The target is a DinB-like domain-containing protein from Capnocytophaga, or possibly one domain of it. The site is a largely helical surface bordered by loops and short strands.

Target sequence: MTKTKHFEFLLSIRKNLLTYLDSLTPEQLGYIPTGFSNNIFWNIAHCIAVQQFLCYQLSGNKLLISNDFLEKYNRGTFPQKITPSKEEIKQVKELLLSTANQLQEDYQGRLFNEFPTVKVGLFSIDTIEDAMYVNNMHESRHLGTIVALNYFSSKI

The starting design is a 68-residue minibinder: SGLSLPEKMPLAIQEIIALNQQARQVIAEAKRRGAPKDDPEYQRQVAELEKRLIEVVKQLEALDPAGQ

Here is the predicted structure of the unmutated complex.
């Protein structure tokens, strides 16, 4: 797969995630249906946080998000609030596209020349390309969960 | 199962989409028949599809590439 296809797919996922923030109310975004442990808003913010973890934190580069944002939404977290504020929704909308575009710019600018070998989940990550591949799979996984959550959330 | 994570994950996502469509079809069919919202057969059909949807989401969560 070419590097252009990787960023095309990532941006397609991020635009899809953005449509939920544009079309759902704060109550719907924060709704945790019976049988689930999280909500649509957390899943979207989690995609941003984990992309920053995989690509920037693991490579020793400065995050494009605050440490507070990373701690709230990184791996192993759950929603701290049920209903996100309008300000939180606006912040996540801006980060969805900016963090995807900035990764492409930083990759083309060779920011990630050194990448330590790290095991994450079931994968050994040796390069930024490995981190980017794992990230696209991870964001696709969370988009699938959002599709299911939306069935329930759209009814409230 | 024998399938790898890159093979299983798309199948689980496709199943979620299909279940979502099936549930919408059940709702639309009930509307066409004039079935009331408390109709036992309608409620059973929707509940069964919603239960399957939750089950497939749990399967998808178990396939977390980043260790969640």
């Amino acid at each position: 797969m070419t590097k252009t296809k990787h960023f095309e797919f990532l941006l397609s996922i991020r635009k899809n995630l953005l449509t939920y923030l544009d079309s759902l109310t704060p109550e719907q975004l924060g709704y945790i249906p019976t049988g689930f442990s999280n909500n649509i808003f957390w899943n979207i913010a989690h995609c941003i946080a984990v992309q920053q973890f995989l690509c920037y934190q693991l490579s020793g580069n400065k995050l494009l998000i605050s440490n507070d944002f990373l701690e709230k939404y990184n791996r192993g977290t759950f929603p701290q609030k049920i209903t996100p504020s309008k300000e939180e929704i606006k912040q996540v909308k801006e980060l969805l596209l900016s963090t995807a575009n900035q990764l492409q710019e930083d990759y083309q600018g060779r920011l990630f020349n050194e990448f330590p070998t790290v095991k994450v989940g079931l994968f050994s990550i040796d390069t930024i390309e490995d981190a980017m591949y794992v990230n696209n799979m991870h964001e696709s996984r969370h988009l699938g969960t959002i599709v299911a959550l939306n069935y329930f959330s759209s009814k409230i | 199962s024998g399938l790898s994570l890159p093979e299983k994950m798309p199948l689980a996502i496709q199943e979620i989409i299909a279940l979502n469509q099936q549930a919408r079809q059940v709702i639309a069919e009930a509307k066409r028949r004039g079935a009331p919202k408390d109709d036992p057969e309608y409620q059973r059909q929707v509940a069964e599809l919603e239960k399957r949807l939750i089950e497939v989401v749990k399967q998808l969560e178990a396939l977390d590439p980043a260790g969640q």

Two binder helices lie against the target helix that carries M137, R141, G144, A148 and Y151, while the binder's C-terminal loop reaches toward target R75 and H138. All structures and effects here come from prediction rather than measurement, and real binding may differ. Each trial mutates the baseline, the best design up to that point.

Trial 1 is Q68->N, and next to the baseline this variant is predicted to bind equally well. Q68, the binder's last residue, only grazes target H46, R75, G76 and R141. The shorter asparagine makes no lasting contact, but there seems little to lose. Q68 stays.

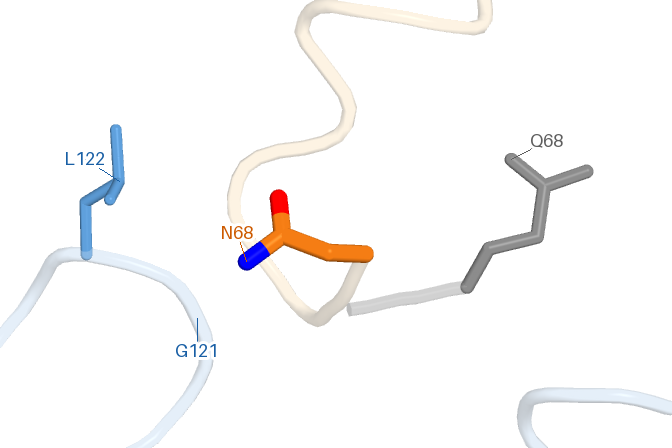
Q68->N near target G121 and L122, with the old binder laid onto the new pose, the old side chain gray, the new one orange and target residues blue. In every panel, a dashed line is a polar contact in that particular model; a bond that most other predictions lack is treated as absent in the text.

In trial 2, the predicted outcome of A66->V is a gain in binding. In the binder's loop, alanine touches target H138 and makes a backbone hydrogen bond to target R75. Valine keeps both and adds packing against target L54, R75 and V120, so its branched side chain probably fills a partly hydrophobic hollow that alanine leaves open. V66 joins the baseline.

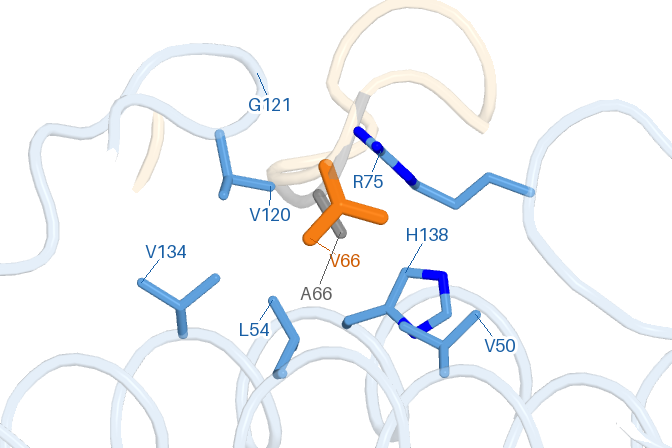
A66->V among target V50, L54, R75, V120, G121, V134 and H138.

Under P10->M, trial 3, modelled binding is improved. Neither residue has a stable contact with the target, so direct contacts don't explain this. Position 10 lies in the binder's first helix, and replacing proline, which lacks a backbone NH, may steady that helix. M10 is carried forward.

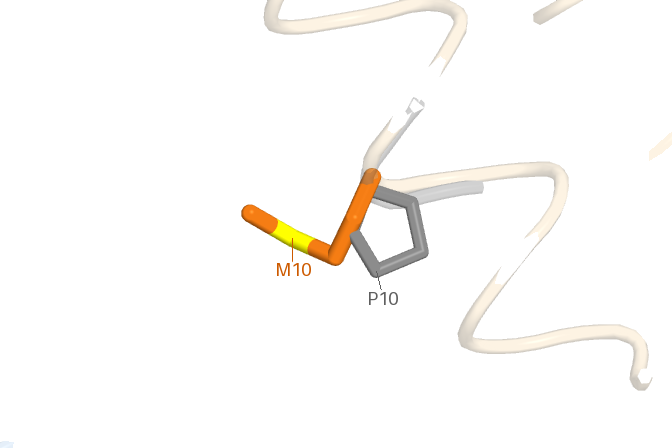
P10->M, with no target residue close enough to draw.

My read on the prediction for M9->V, trial 4, is probably no real difference in affinity. From the first helix, methionine reaches target M137 and R141, whereas valine reaches only R141. Binder L5 picks up the M137 contact, which may compensate. The baseline keeps M9.

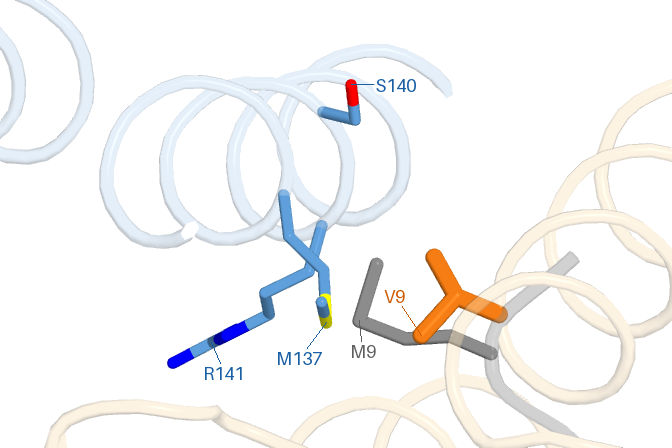
M9->V beside target M137, S140 and R141.

If the binder takes Q68->Y, as in trial 5, it is expected to bind just as strongly. The ring merely brushes target R75 and G76, exchanging one loose arrangement of the tail for another. Binder R24 also meets target Y151, without evident benefit, and the mutation is left out.

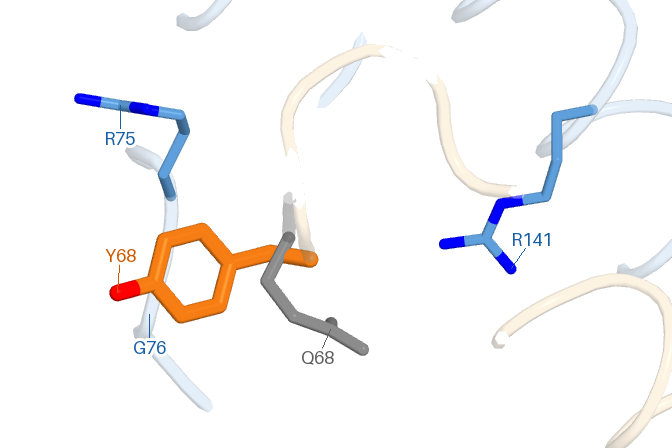
Q68->Y beside target R75, G76 and R141.

Trial 6 is P65->V, which is predicted to bind worse than the baseline. The loop proline rests against target F123, M137 and H138. Valine loses F123, and neighbouring binder D64 loses a hydrogen bond to target H142. I suspect the proline ring both supplies packing and holds the loop in shape, and P65 stays.

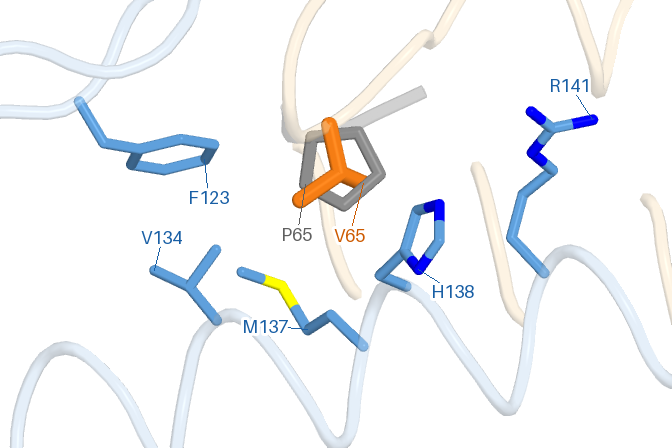
P65->V among target F123, V134, M137, H138 and R141.

The computed outcome of A23->Q, trial 7, is a large loss of binding. Both residues touch target Y151 from the first helix, though binder I54 now loses target F152. That is a small change for so large a drop, and one possibility is that the polar amide is poorly accommodated against the ring. A23 is retained.

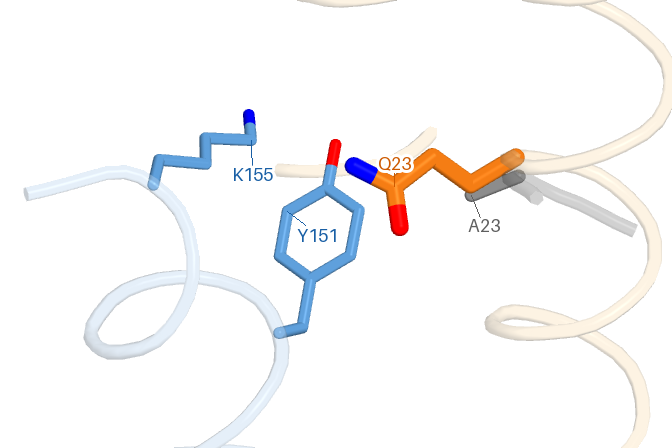
A23->Q beside target Y151 and K155.

With Q68->W in trial 8, predicted binding is preserved. The indole settles on target G76, which glutamine only skims, and binder R24 gains packing with target Y151 and a hydrogen bond to target S154. These extra contacts bring no apparent advantage, so the baseline stands.

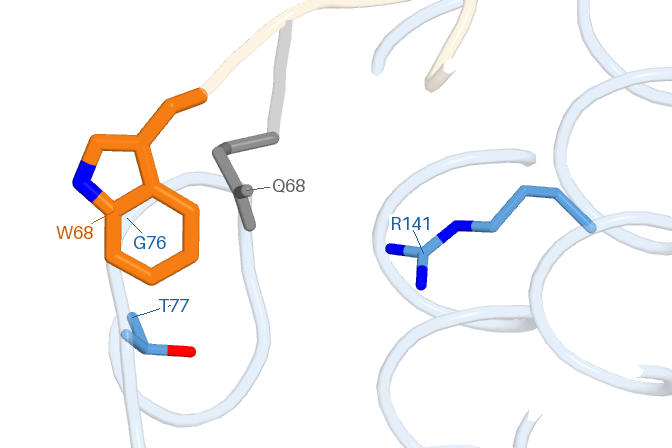
Q68->W beside target G76, T77 and R141.

For A23->I, trial 9, I read the prediction as probably no real change in affinity. Isoleucine lies against target Y151 just as alanine does. Since a larger hydrophobic group is tolerated, glutamine's problem is more likely its polarity or longer reach than bulk alone. Alanine remains in place.

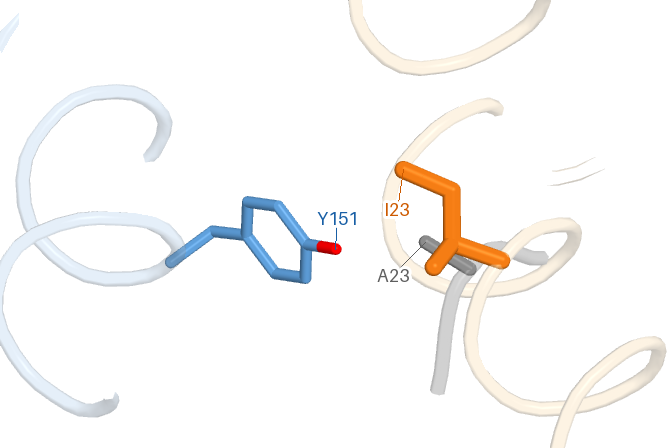
A23->I beside target Y151.

Given N20->V in trial 10, the binder is expected to bind more strongly. Asparagine, in the first helix, hydrogen bonds to the backbone of target V147. Valine gives that up and sits against target Y151, as does binder R24. Covering the aromatic ring is plausibly worth more than a hydrogen bond for which the amide must shed water. V20 enters the baseline.

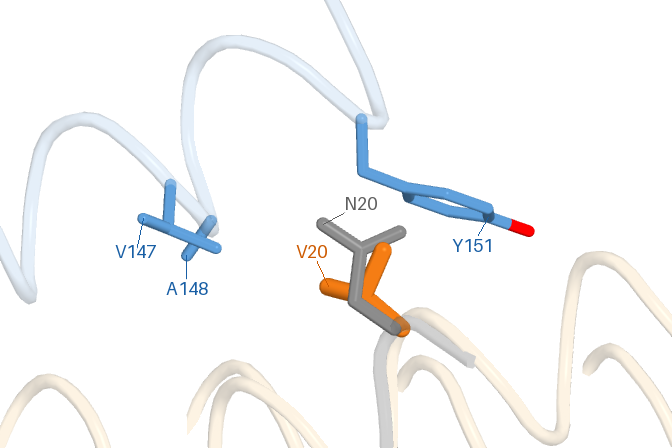
N20->V beside target V147, A148 and Y151.

Trial 11 is I16->R, and against the baseline it is predicted to bind far worse. Isoleucine covers target V147 and A148, while arginine finds no stable partner. The first helix appears to shift: binder M9, I13 and V20 lose target R141, G144 and Y151 respectively, and binder P6 meets target F123 and Y133. A long, charged side chain probably cannot be buried on this nonpolar patch, and I16 stays.

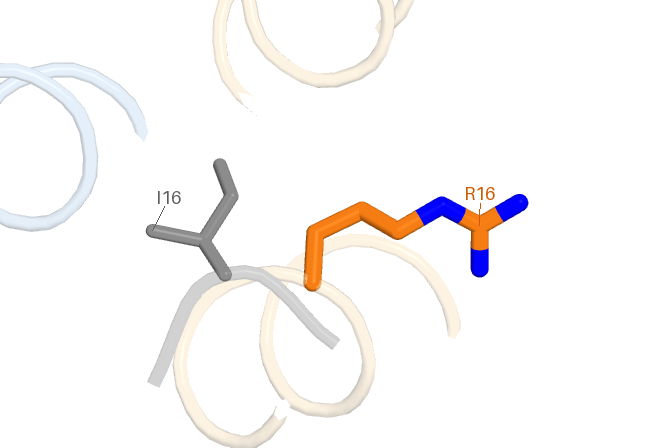
I16->R, with the old binder laid onto the new pose and no target residue close enough to draw.

The modelled result of Q68->H, trial 12, is no real change in binding. In the current baseline, Q68 has a backbone hydrogen bond with target H46. Histidine instead leans on target W42 and H46, apparently an even trade, and is not adopted.

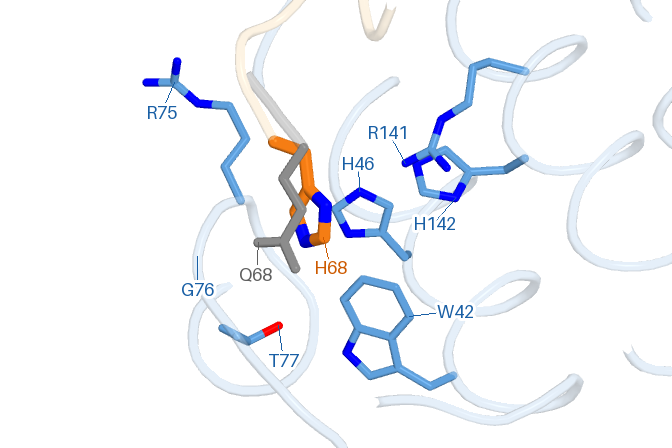
Q68->H among target W42, H46, R75, G76, T77, R141 and H142.

Under L63->Y in trial 13, computed binding is maintained. This leucine in the binder's second helix hardly reaches target L122, and tyrosine forms no persistent contact. The position seems too peripheral for the ring to matter, so L63 is kept.

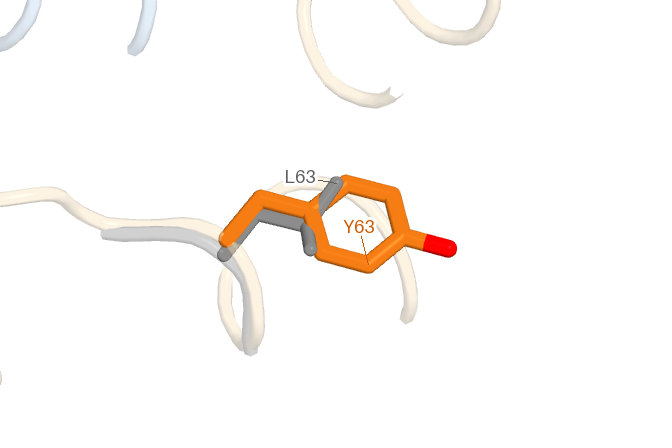
L63->Y, with no target residue near enough to show.

My reading of L53->A, trial 14, is probably no real difference in predicted affinity. From the second helix, leucine contacts target A148, Y151 and F152, and alanine loses them all. Binder I54 gains target G35, but that hardly explains the tolerance. A residue can look well packed and still be dispensable. The baseline retains L53.

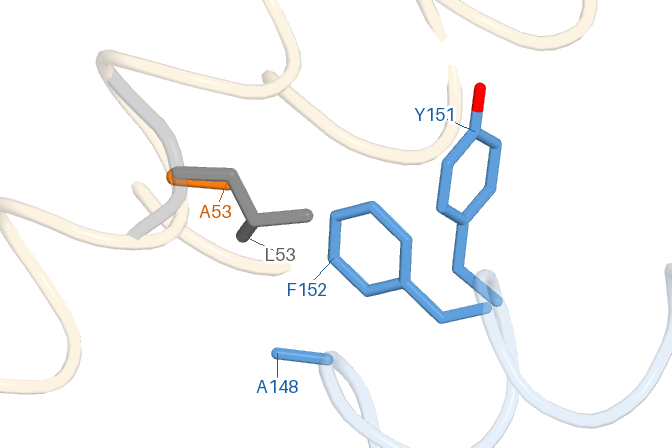
L53->A beside target A148, Y151 and F152.

If the binder carries Q68->D, as in trial 15, it is predicted to bind about as strongly. In place of glutamine's backbone bond to target H46, aspartate hydrogen bonds to target H46, H138 and H142 and forms a salt bridge with target R141. Meanwhile binder D64 loses its packing on R141 and its bond to H142. The two carboxylates may be competing for the same partners, and Q68 stays.

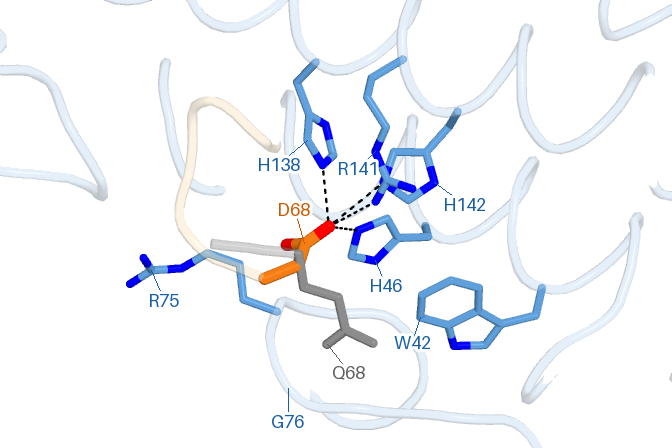
Q68->D among target W42, H46, R75, G76, H138, R141 and H142.

Trial 16 is K58->T, which is modelled to bind as well as the baseline. The lysine, on the second helix, only glances off target G35, and threonine holds no contact. Little seems to be at stake at this edge, and the baseline is unchanged.

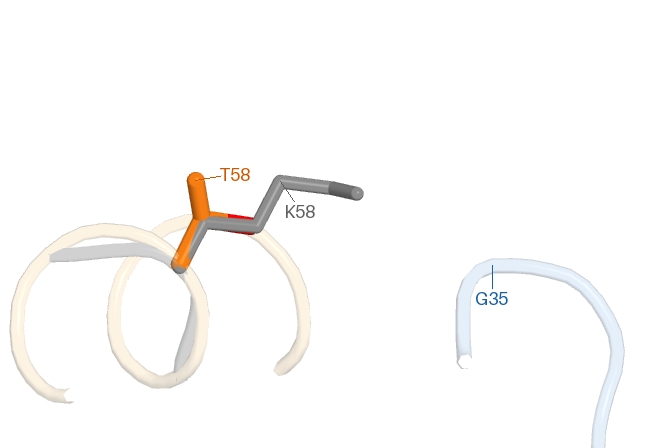
K58->T near target G35.

In trial 17, the predicted outcome of V20->W is a large loss of binding. Tryptophan contacts target Y151, as valine does, so the contacts alone don't account for it. My inference is that the indole is too bulky to let the first helix seat properly. V20 stays.

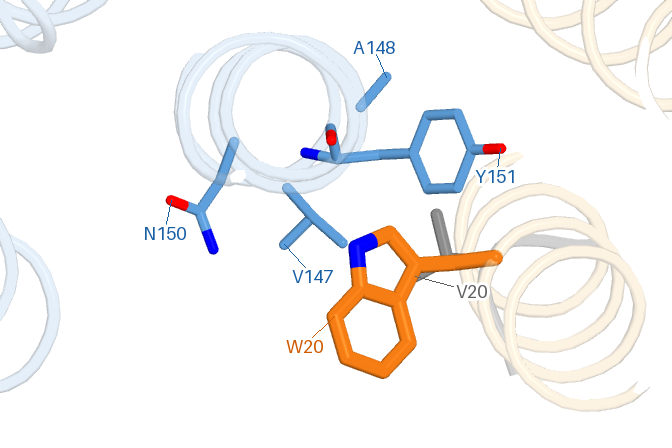
V20->W beside target V147, A148, N150 and Y151.

The best design overall combines A66->V, P10->M and N20->V, and is predicted to bind far better than the start, with a confidently modelled interface.

Its sequence: SGLSLPEKMMLAIQEIIALVQQARQVIAEAKRRGAPKDDPEYQRQVAELEKRLIEVVKQLEALDPVGQ

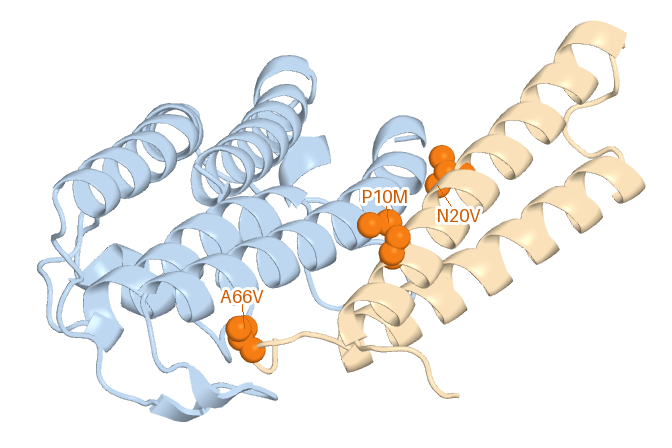
The whole final complex, with the target pale blue, the binder pale orange and side chains that differ from the start as orange spheres.

For this target, the predictions favor compact hydrophobic side chains along the binder's first helix: isoleucine at 16 over target V147 and A148, valine at 20 against target Y151, and alanine or isoleucine at 23 beside the same ring. They also prefer methionine to proline at 10, possibly for the sake of the helix. In the binder's loop they favor proline at 65 against target F123, M137 and H138, and valine at 66 reaching target L54 and V120. Binder I13, E50, I54, V57, L60 and D64 also line the modelled interface, the two acids pairing with target K155 and R141, although no trial tests them.

The predictions argue against arginine at binder position 16, a large aromatic at 20, a polar amide at 20 or 23, and trading P65 for valine. Positions 9, 53, 58, 63 and 68 tolerate the mutations tried, and even new contacts at 68 bring no expected gain in affinity.